Designing a minibinder against a MaoC-like domain

The target is the MaoC-like domain-containing protein from Clostridium saccharobutylicum DSM 13864.

Target sequence: MMNVTVKESAAEIIKEEGTLWRNFSKQEIADFSHLTGDTNSIHLTENPVVQGLLILKELCDTTKSNNIEVKYVHPVYGENPVYIKRDGNTIIGYSGQALCFQAALL

Starting binder: MSEEEAKEALKAFLEALGIDPKNRKMSKRARKALAKIKDELEDGEIKSITVKLLKIGPNGKIEYELRVRRKNGSEVKLKLKTQ

A model of the two together, with the target as the first chain:
């Protein structure tokens, strides 16, 4: 699947170098809110924000590491593809036209 | 992006981490520390927020470290957990 945009954003970089990583469903996001006790309504809307801790947990699972630091730059929304590009111990994540997070394996 | 929009985006990122100073399931100490960070965010003093996974407990509770970098160059680290 190819995501092409005409904007000067991370989406152009994704097309050339990124790999599809996750597309978080509304149900996954709601389940995570229940598991962690986070009842903030932004996670339960029709366009829910993916929890930062869910992103961190999934990065740990993907890399088989529990020693990861993540910087959050822009919200990730459910039902939207998230791409990552890994360069050594650095991972950047983007969705749509936005750079969303940067991670470092420690 | 306007200053108000930038402030709201950072506030949404903090909330997306599952960190809400009004969440009564959070310890009193954690709520107090996060309330201070929220005030600093609203005053435009926060540059970035990062999170590090420390532990996933046997009941799925997550222990994590929040690193808050201020525009003046200082930072604070908070060790937190869900519920």
């Amino acid at each position: 699947m190819m995501n092409v945009t005409v904007k000067e954003s991370a989406a152009e970089i994704i097309k050339e170098e990124g790999t599809l990583w996750r597309n978080f469903s509304k149900q996954e996001i709601a389940d995570f809110s229940h598991l962690t006790g986070d009842t903030n309504s932004i996670h339960l809307t029709e366009n829910p924000v993916v929890q930062g801790l869910l992103i961190l947990k999934e990065l740990c699972d993907t890399t088989k590491s529990n020693n990861i630091e993540v910087k959050y730059v822009h919200p990730v929304y459910g039902e939207n593809p998230v791409y990552i590009k890994r360069d050594g111990n650095t991972i950047i994540g983007y969705s749509g036209q936005a750079l969303c997070f940067q991670a470092a394996l420690l | 992006m306007s200053e108000e929009e930038a402030k709201e985006a950072l506030k949404a990122f903090l909330e997306a981490l599952g960190i809400d100073p009004k969440n009564r399931k959070m310890s009193k100490r954690a709520r107090k520390a996060l309330a201070k960070i929220k005030d600093e965010l609203e005053d435009g003093e926060i540059k970035s927020i990062t999170v590090k996974l420390l532990k996933i407990g046997p009941n799925g509770k997550i222990e994590y470290e929040l690193r808050v970098r201020r525009k003046n160059g200082s930072e604070v680290k908070l060790k937190l957990k869900t519920q």

Every structure and every effect on binding described here is predicted by computation rather than measured.

The first design carries the binder mutations N23D/L53F, and predicted binding is reduced. Binder N23 is a loop residue with no stable target contact, while L53, on the first strand, rests against target L56 and C60. Phenylalanine may fit that hydrophobic spot less well, but the variant cannot be placed reliably, so this is a guess.

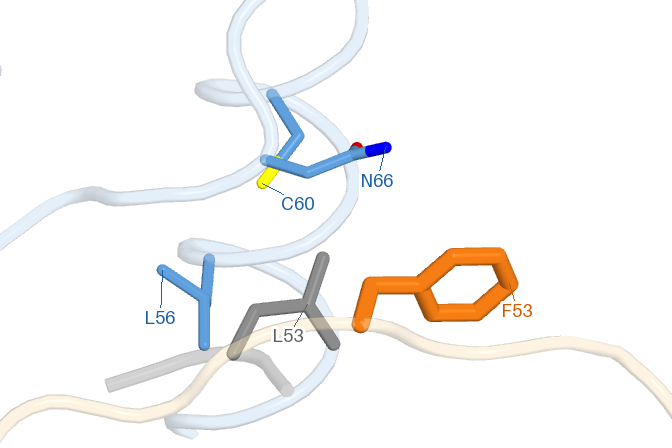
L53F near target L56, C60 and N66, with the old side chain gray, the new one orange and target residues blue. Each close-up shows one of several predicted models, with close polar atoms joined by dashes; the text follows the consensus of the predictions, so the two can differ.

With A16Q/N23L, predicted binding is essentially unchanged. Binder A16, on the first helix, originally touches target Q51. Where the longer, polar glutamine would sit is uncertain, and neither mutation is kept.

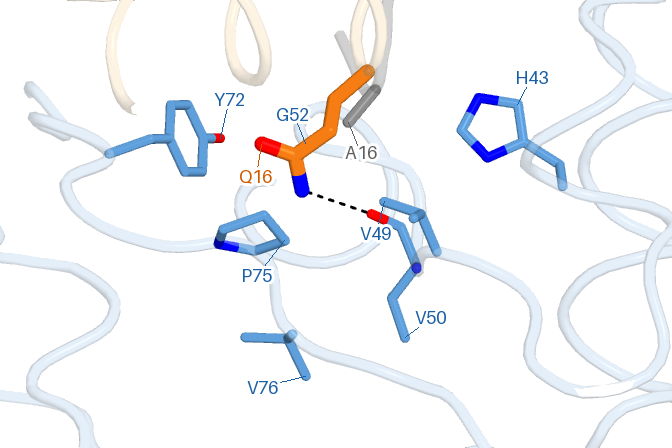
A16Q among target residues including H43, V49, G52 and Y72.

Q83S reduces predicted binding. The binder's terminal glutamine lies against target T36 and shares a backbone hydrogen bond with it. Serine may be too short to keep that packing, though the new arrangement is unresolved.

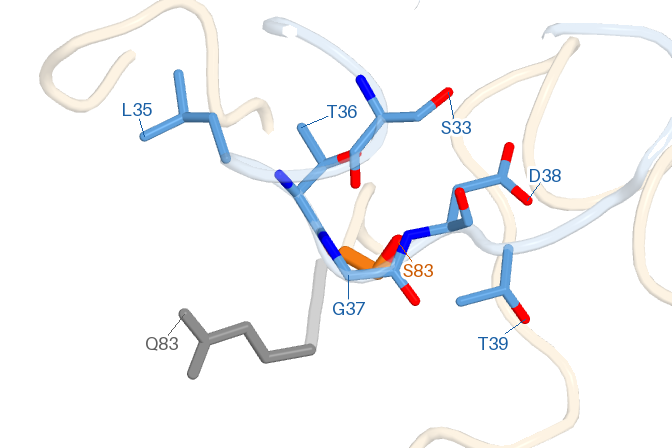
Q83S overlaid on the earlier pose, near target L35, T36 and G37.

For L53W/T82Y, predicted binding is reduced. Large aromatics replace the binder leucine facing target L56 and C60 and the loop threonine touching target T36. Either could be a poor fit, and there is no dependable pose to tell which.

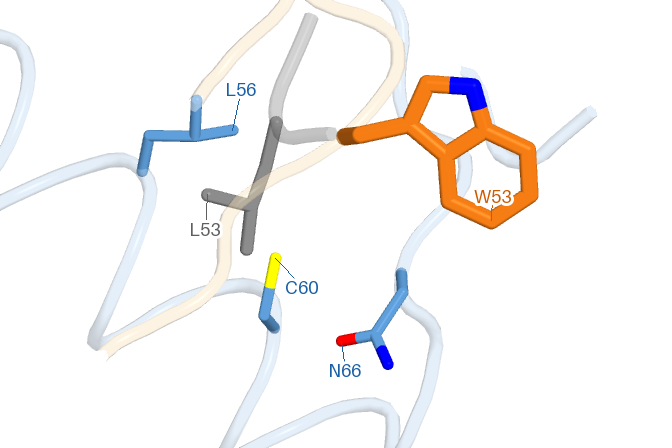
L53W beside target L56, C60 and N66.

Y64E/R67W, on the binder's second strand, reduces predicted binding. Binder Y64 contacts target L53, and binder R67 forms a salt bridge with target E69. The new contacts are unknown, but putting a charge beside a leucine and removing an ion pair are both plausible costs.

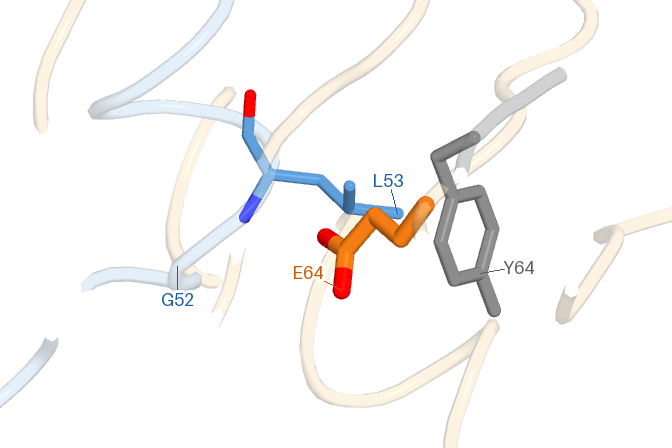
Y64E overlaid on the earlier pose, with target G52 and L53.

The L17Y/L53I design also has reduced predicted binding. Binder L17, on the first helix, only grazes target G52 and L53 beforehand, and the variant has no clear placement. Tyrosine may be too bulky there, or the patch at target L56 and C60 may prefer leucine's particular shape.

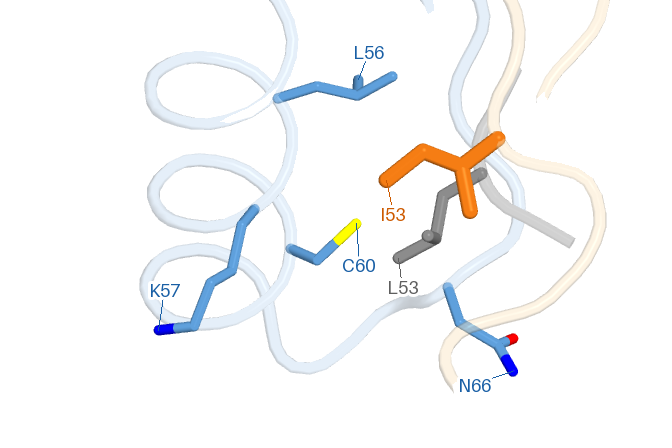
L53I with target L56, K57, C60 and N66.

With V51I alone, predicted binding is reduced, leaving the starting binder as the best design so far. Binder V51 pairs its backbone with target V70 and tucks its side chain against target L56 and Y72. The variant's pose is uncertain, but an extra carbon could crowd this spot and strain the strand pairing.

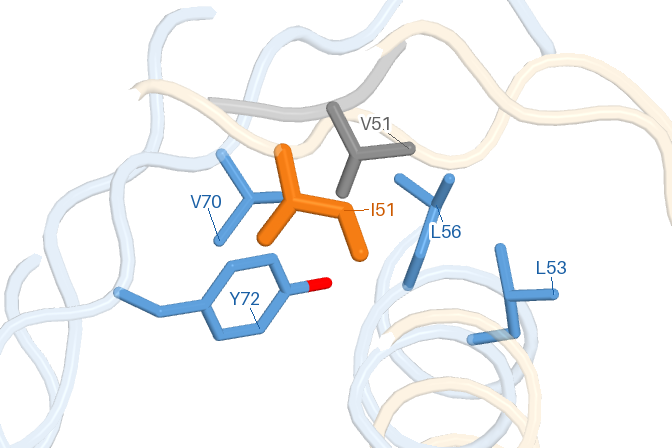
V51I overlaid on the earlier pose, with target L53, L56, V70 and Y72.

A12L/R67K improves predicted binding and becomes the best design so far. On the binder's first helix, A12 only brushes target I42, whereas leucine reaches target V49 and P75, probably burying more hydrophobic surface. Binder E15 and A16 gain backbone hydrogen bonds to target N40 and H43, respectively, and the lysine keeps the salt bridge to target E69. This design cannot divide the credit between its mutations.

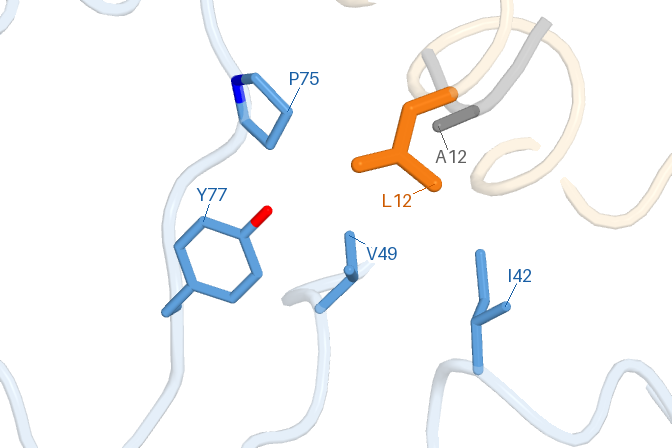
A12L with target I42, V49, P75 and Y77.

Adding T82H reduces predicted binding. In the starting complex, this binder loop threonine leans on target T36. A histidine ring may be awkward there, but no trustworthy pose is available to check.

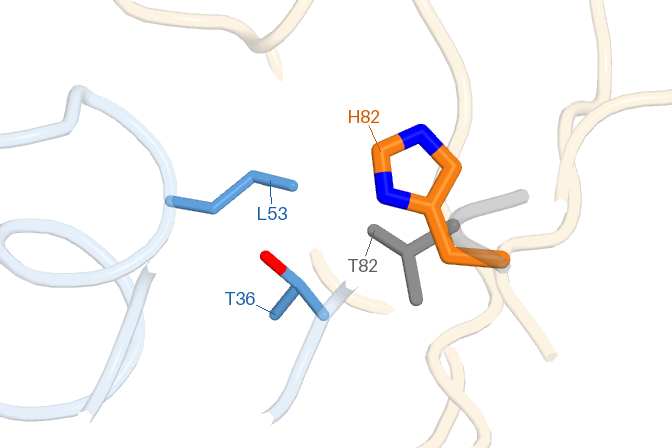
T82H near target T36 and L53.

The reversion L12A leaves predicted binding reduced. Alanine is presumably too short to cover target V49 and P75 as leucine does, and the binder's placement becomes uncertain. Because binder K67 stays, this isolates a contribution from L12, which is retained.

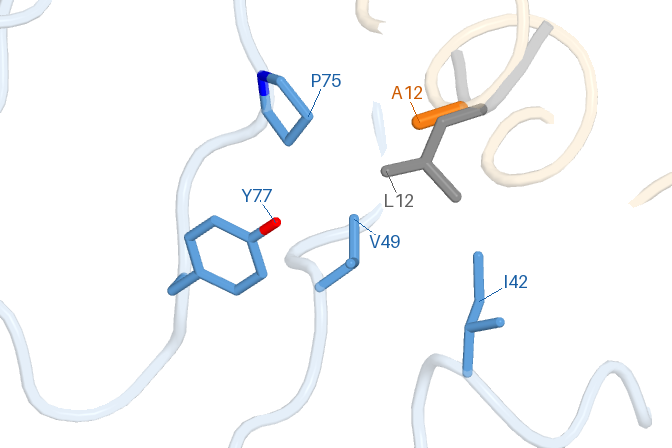
L12A with target I42, V49, P75 and Y77.

After A16T, predicted binding is about unchanged. The alanine's backbone hydrogen bond to target H43 gives way to packing against target Q51 and hydrogen bonds with the backbone of target G52. Meanwhile, binder M1 and S48 lose contact with target H74 and K71, and binder E15 loses its backbone hydrogen bond to target N40. Gains and losses seem to cancel, and alanine stays.

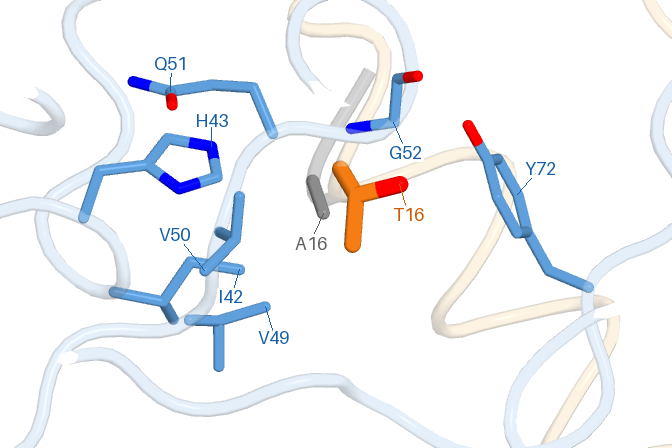
A16T among target residues including H43, Q51 and G52.

With F13L/I62F, predicted binding is greatly improved, and both mutations are carried forward. On the binder's first helix, F13 touches only target Y72, while the more flexible leucine lies along target Y72, V73, H74 and P75. On its second strand, I62 meets target F32 and L53, and phenylalanine extends that coverage to target T36 and K57.

Binder L17 also settles against target Y72, binder A16 trades its hydrogen bond to target H43 for one to G52, and binder E15 loses some contact with target N40. Better matching of hydrophobic shapes is a likely explanation, although neither mutation is tested alone.

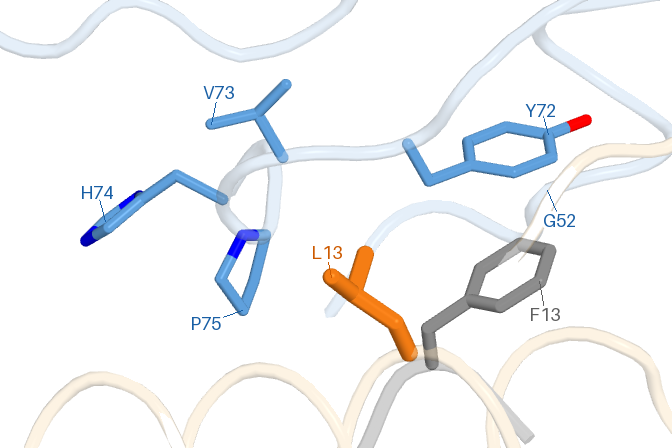
F13L with target G52, Y72, V73, H74 and P75.

G60D sharply reduces predicted binding. This binder loop glycine just skims target L35 and T36. Aspartate finds no lasting contact, and the binder adopts a different pose. The loop may depend on glycine's small size or backbone freedom.

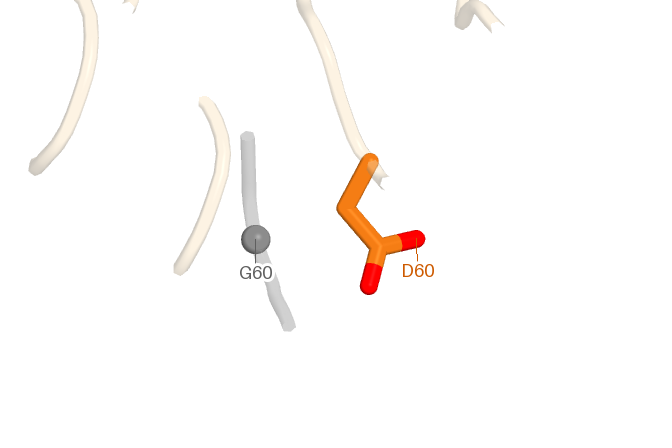
G60D with the old binder overlaid on the new pose and no target residue near enough to draw.

For K52V/L53V, predicted binding is greatly reduced. Binder K52 lies against target E69 and L106, while binder L53 touches target L56 and pairs its backbone with target I68. Valine generally suits strands, but it may lack the reach needed here, and it removes a positive charge near a glutamate. The variant has no reliable pose to confirm either idea.

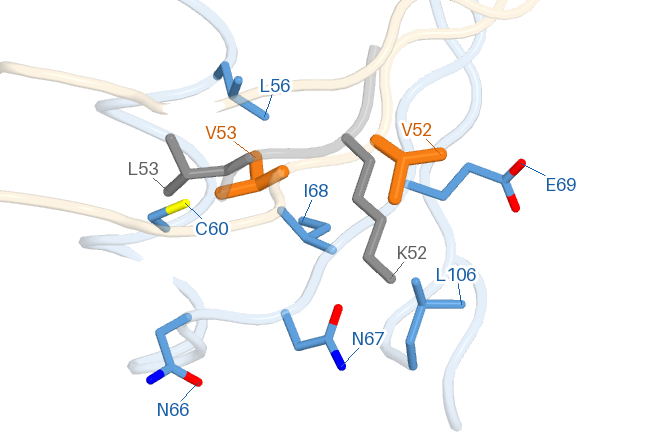
K52V and L53V near target L56, C60, I68, E69 and L106.

A6V/A9E, on the binder's first helix, strongly reduces predicted binding. Position 6 makes no consistent target contact before or after. Binder A9 lightly touches target V73 and P75, and glutamate presses against that proline, possibly an unfavorable place for a charge. Binder F62 also loses target L53, and new contacts from binder K52 to target N67 and binder T82 to target T36 apparently do not compensate.

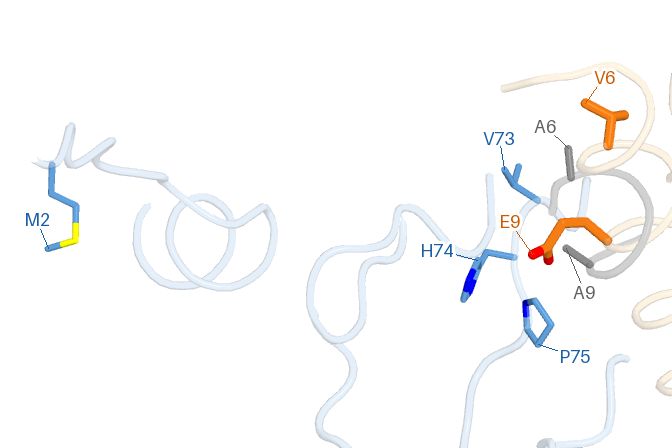
A6V and A9E with target M2, V73, H74 and P75.

With A6E, predicted binding is improved, making this the best design so far. Like the alanine, the glutamate has no regular partner on the target. Binder E15 gains packing against target N40 and I42, so the effect may be indirect, but the contacts at position 6 do not explain it.

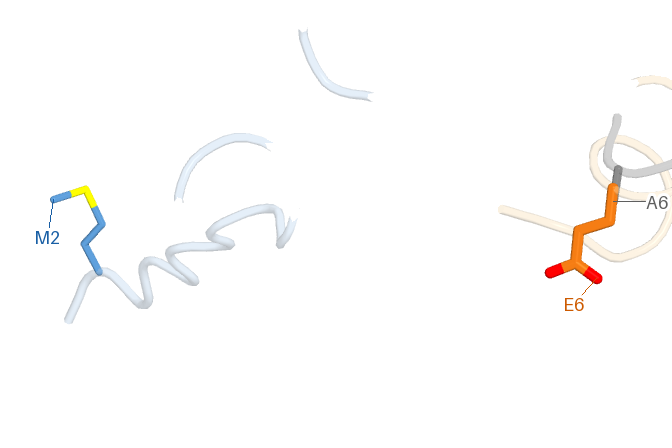
A6E with target M2.

The reversion K67R greatly reduces predicted binding. Both side chains form the salt bridge with target E69, so charge alone does not account for the difference. With arginine, binder Q83 gains a hydrogen bond to the backbone of target L35, while binder E15 loses its hydrogen bond to target N40 and its packing against N40 and I42. The larger arginine may subtly shift how the binder sits.

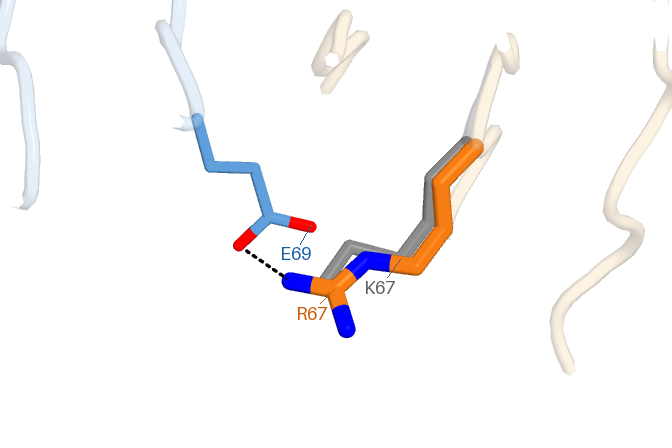
K67R beside target E69.

The best design overall carries A6E/A12L/F13L/I62F/R67K. Its predicted binding is greatly improved over the start, and its interface is modelled with confidence.

Final binder: MSEEEEKEALKLLLEALGIDPKNRKMSKRARKALAKIKDELEDGEIKSITVKLLKIGPNGKFEYELKVRRKNGSEVKLKLKTQ

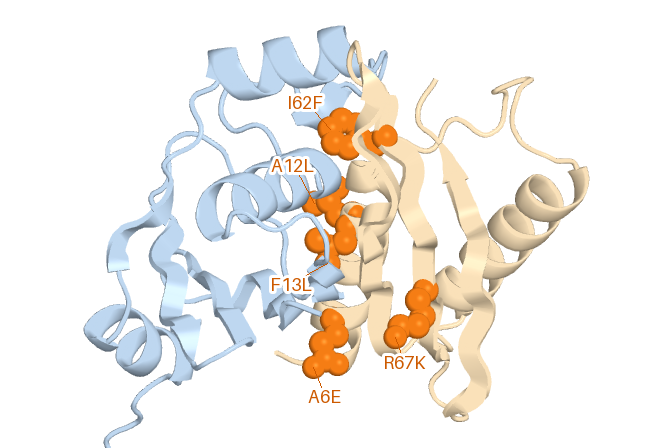
The final complex, with the target pale blue, the binder pale orange and side chains that differ from the start as orange spheres.

The predictions favor a binder whose first strand pairs with the target, through backbone hydrogen bonds from binder I49, V51 and L53 to target Y72, V70 and I68. Valine is preferred to isoleucine at binder position 51. Leucine is the safest choice at 53, although every replacement tried there comes with a second mutation.

Around that strand, they favor well-fitted hydrophobic side chains: binder L12 against target I42, V49 and P75, binder L13 along target Y72 to P75 in combination with binder F62 against target F32, L53 and K57, and binder Y64 against target L53. Among polar residues, they favor binder E15 in contact with target N40, lysine at binder position 67 opposite target E69, glutamine at 83 against target T36 and, for unclear reasons, glutamate at 6.

The binder changes they argue against are alanine at 12, aspartate in place of G60, arginine at 67, histidine at 82 and serine at 83, as well as the pairs K52V/L53V, Y64E/R67W and A6V/A9E.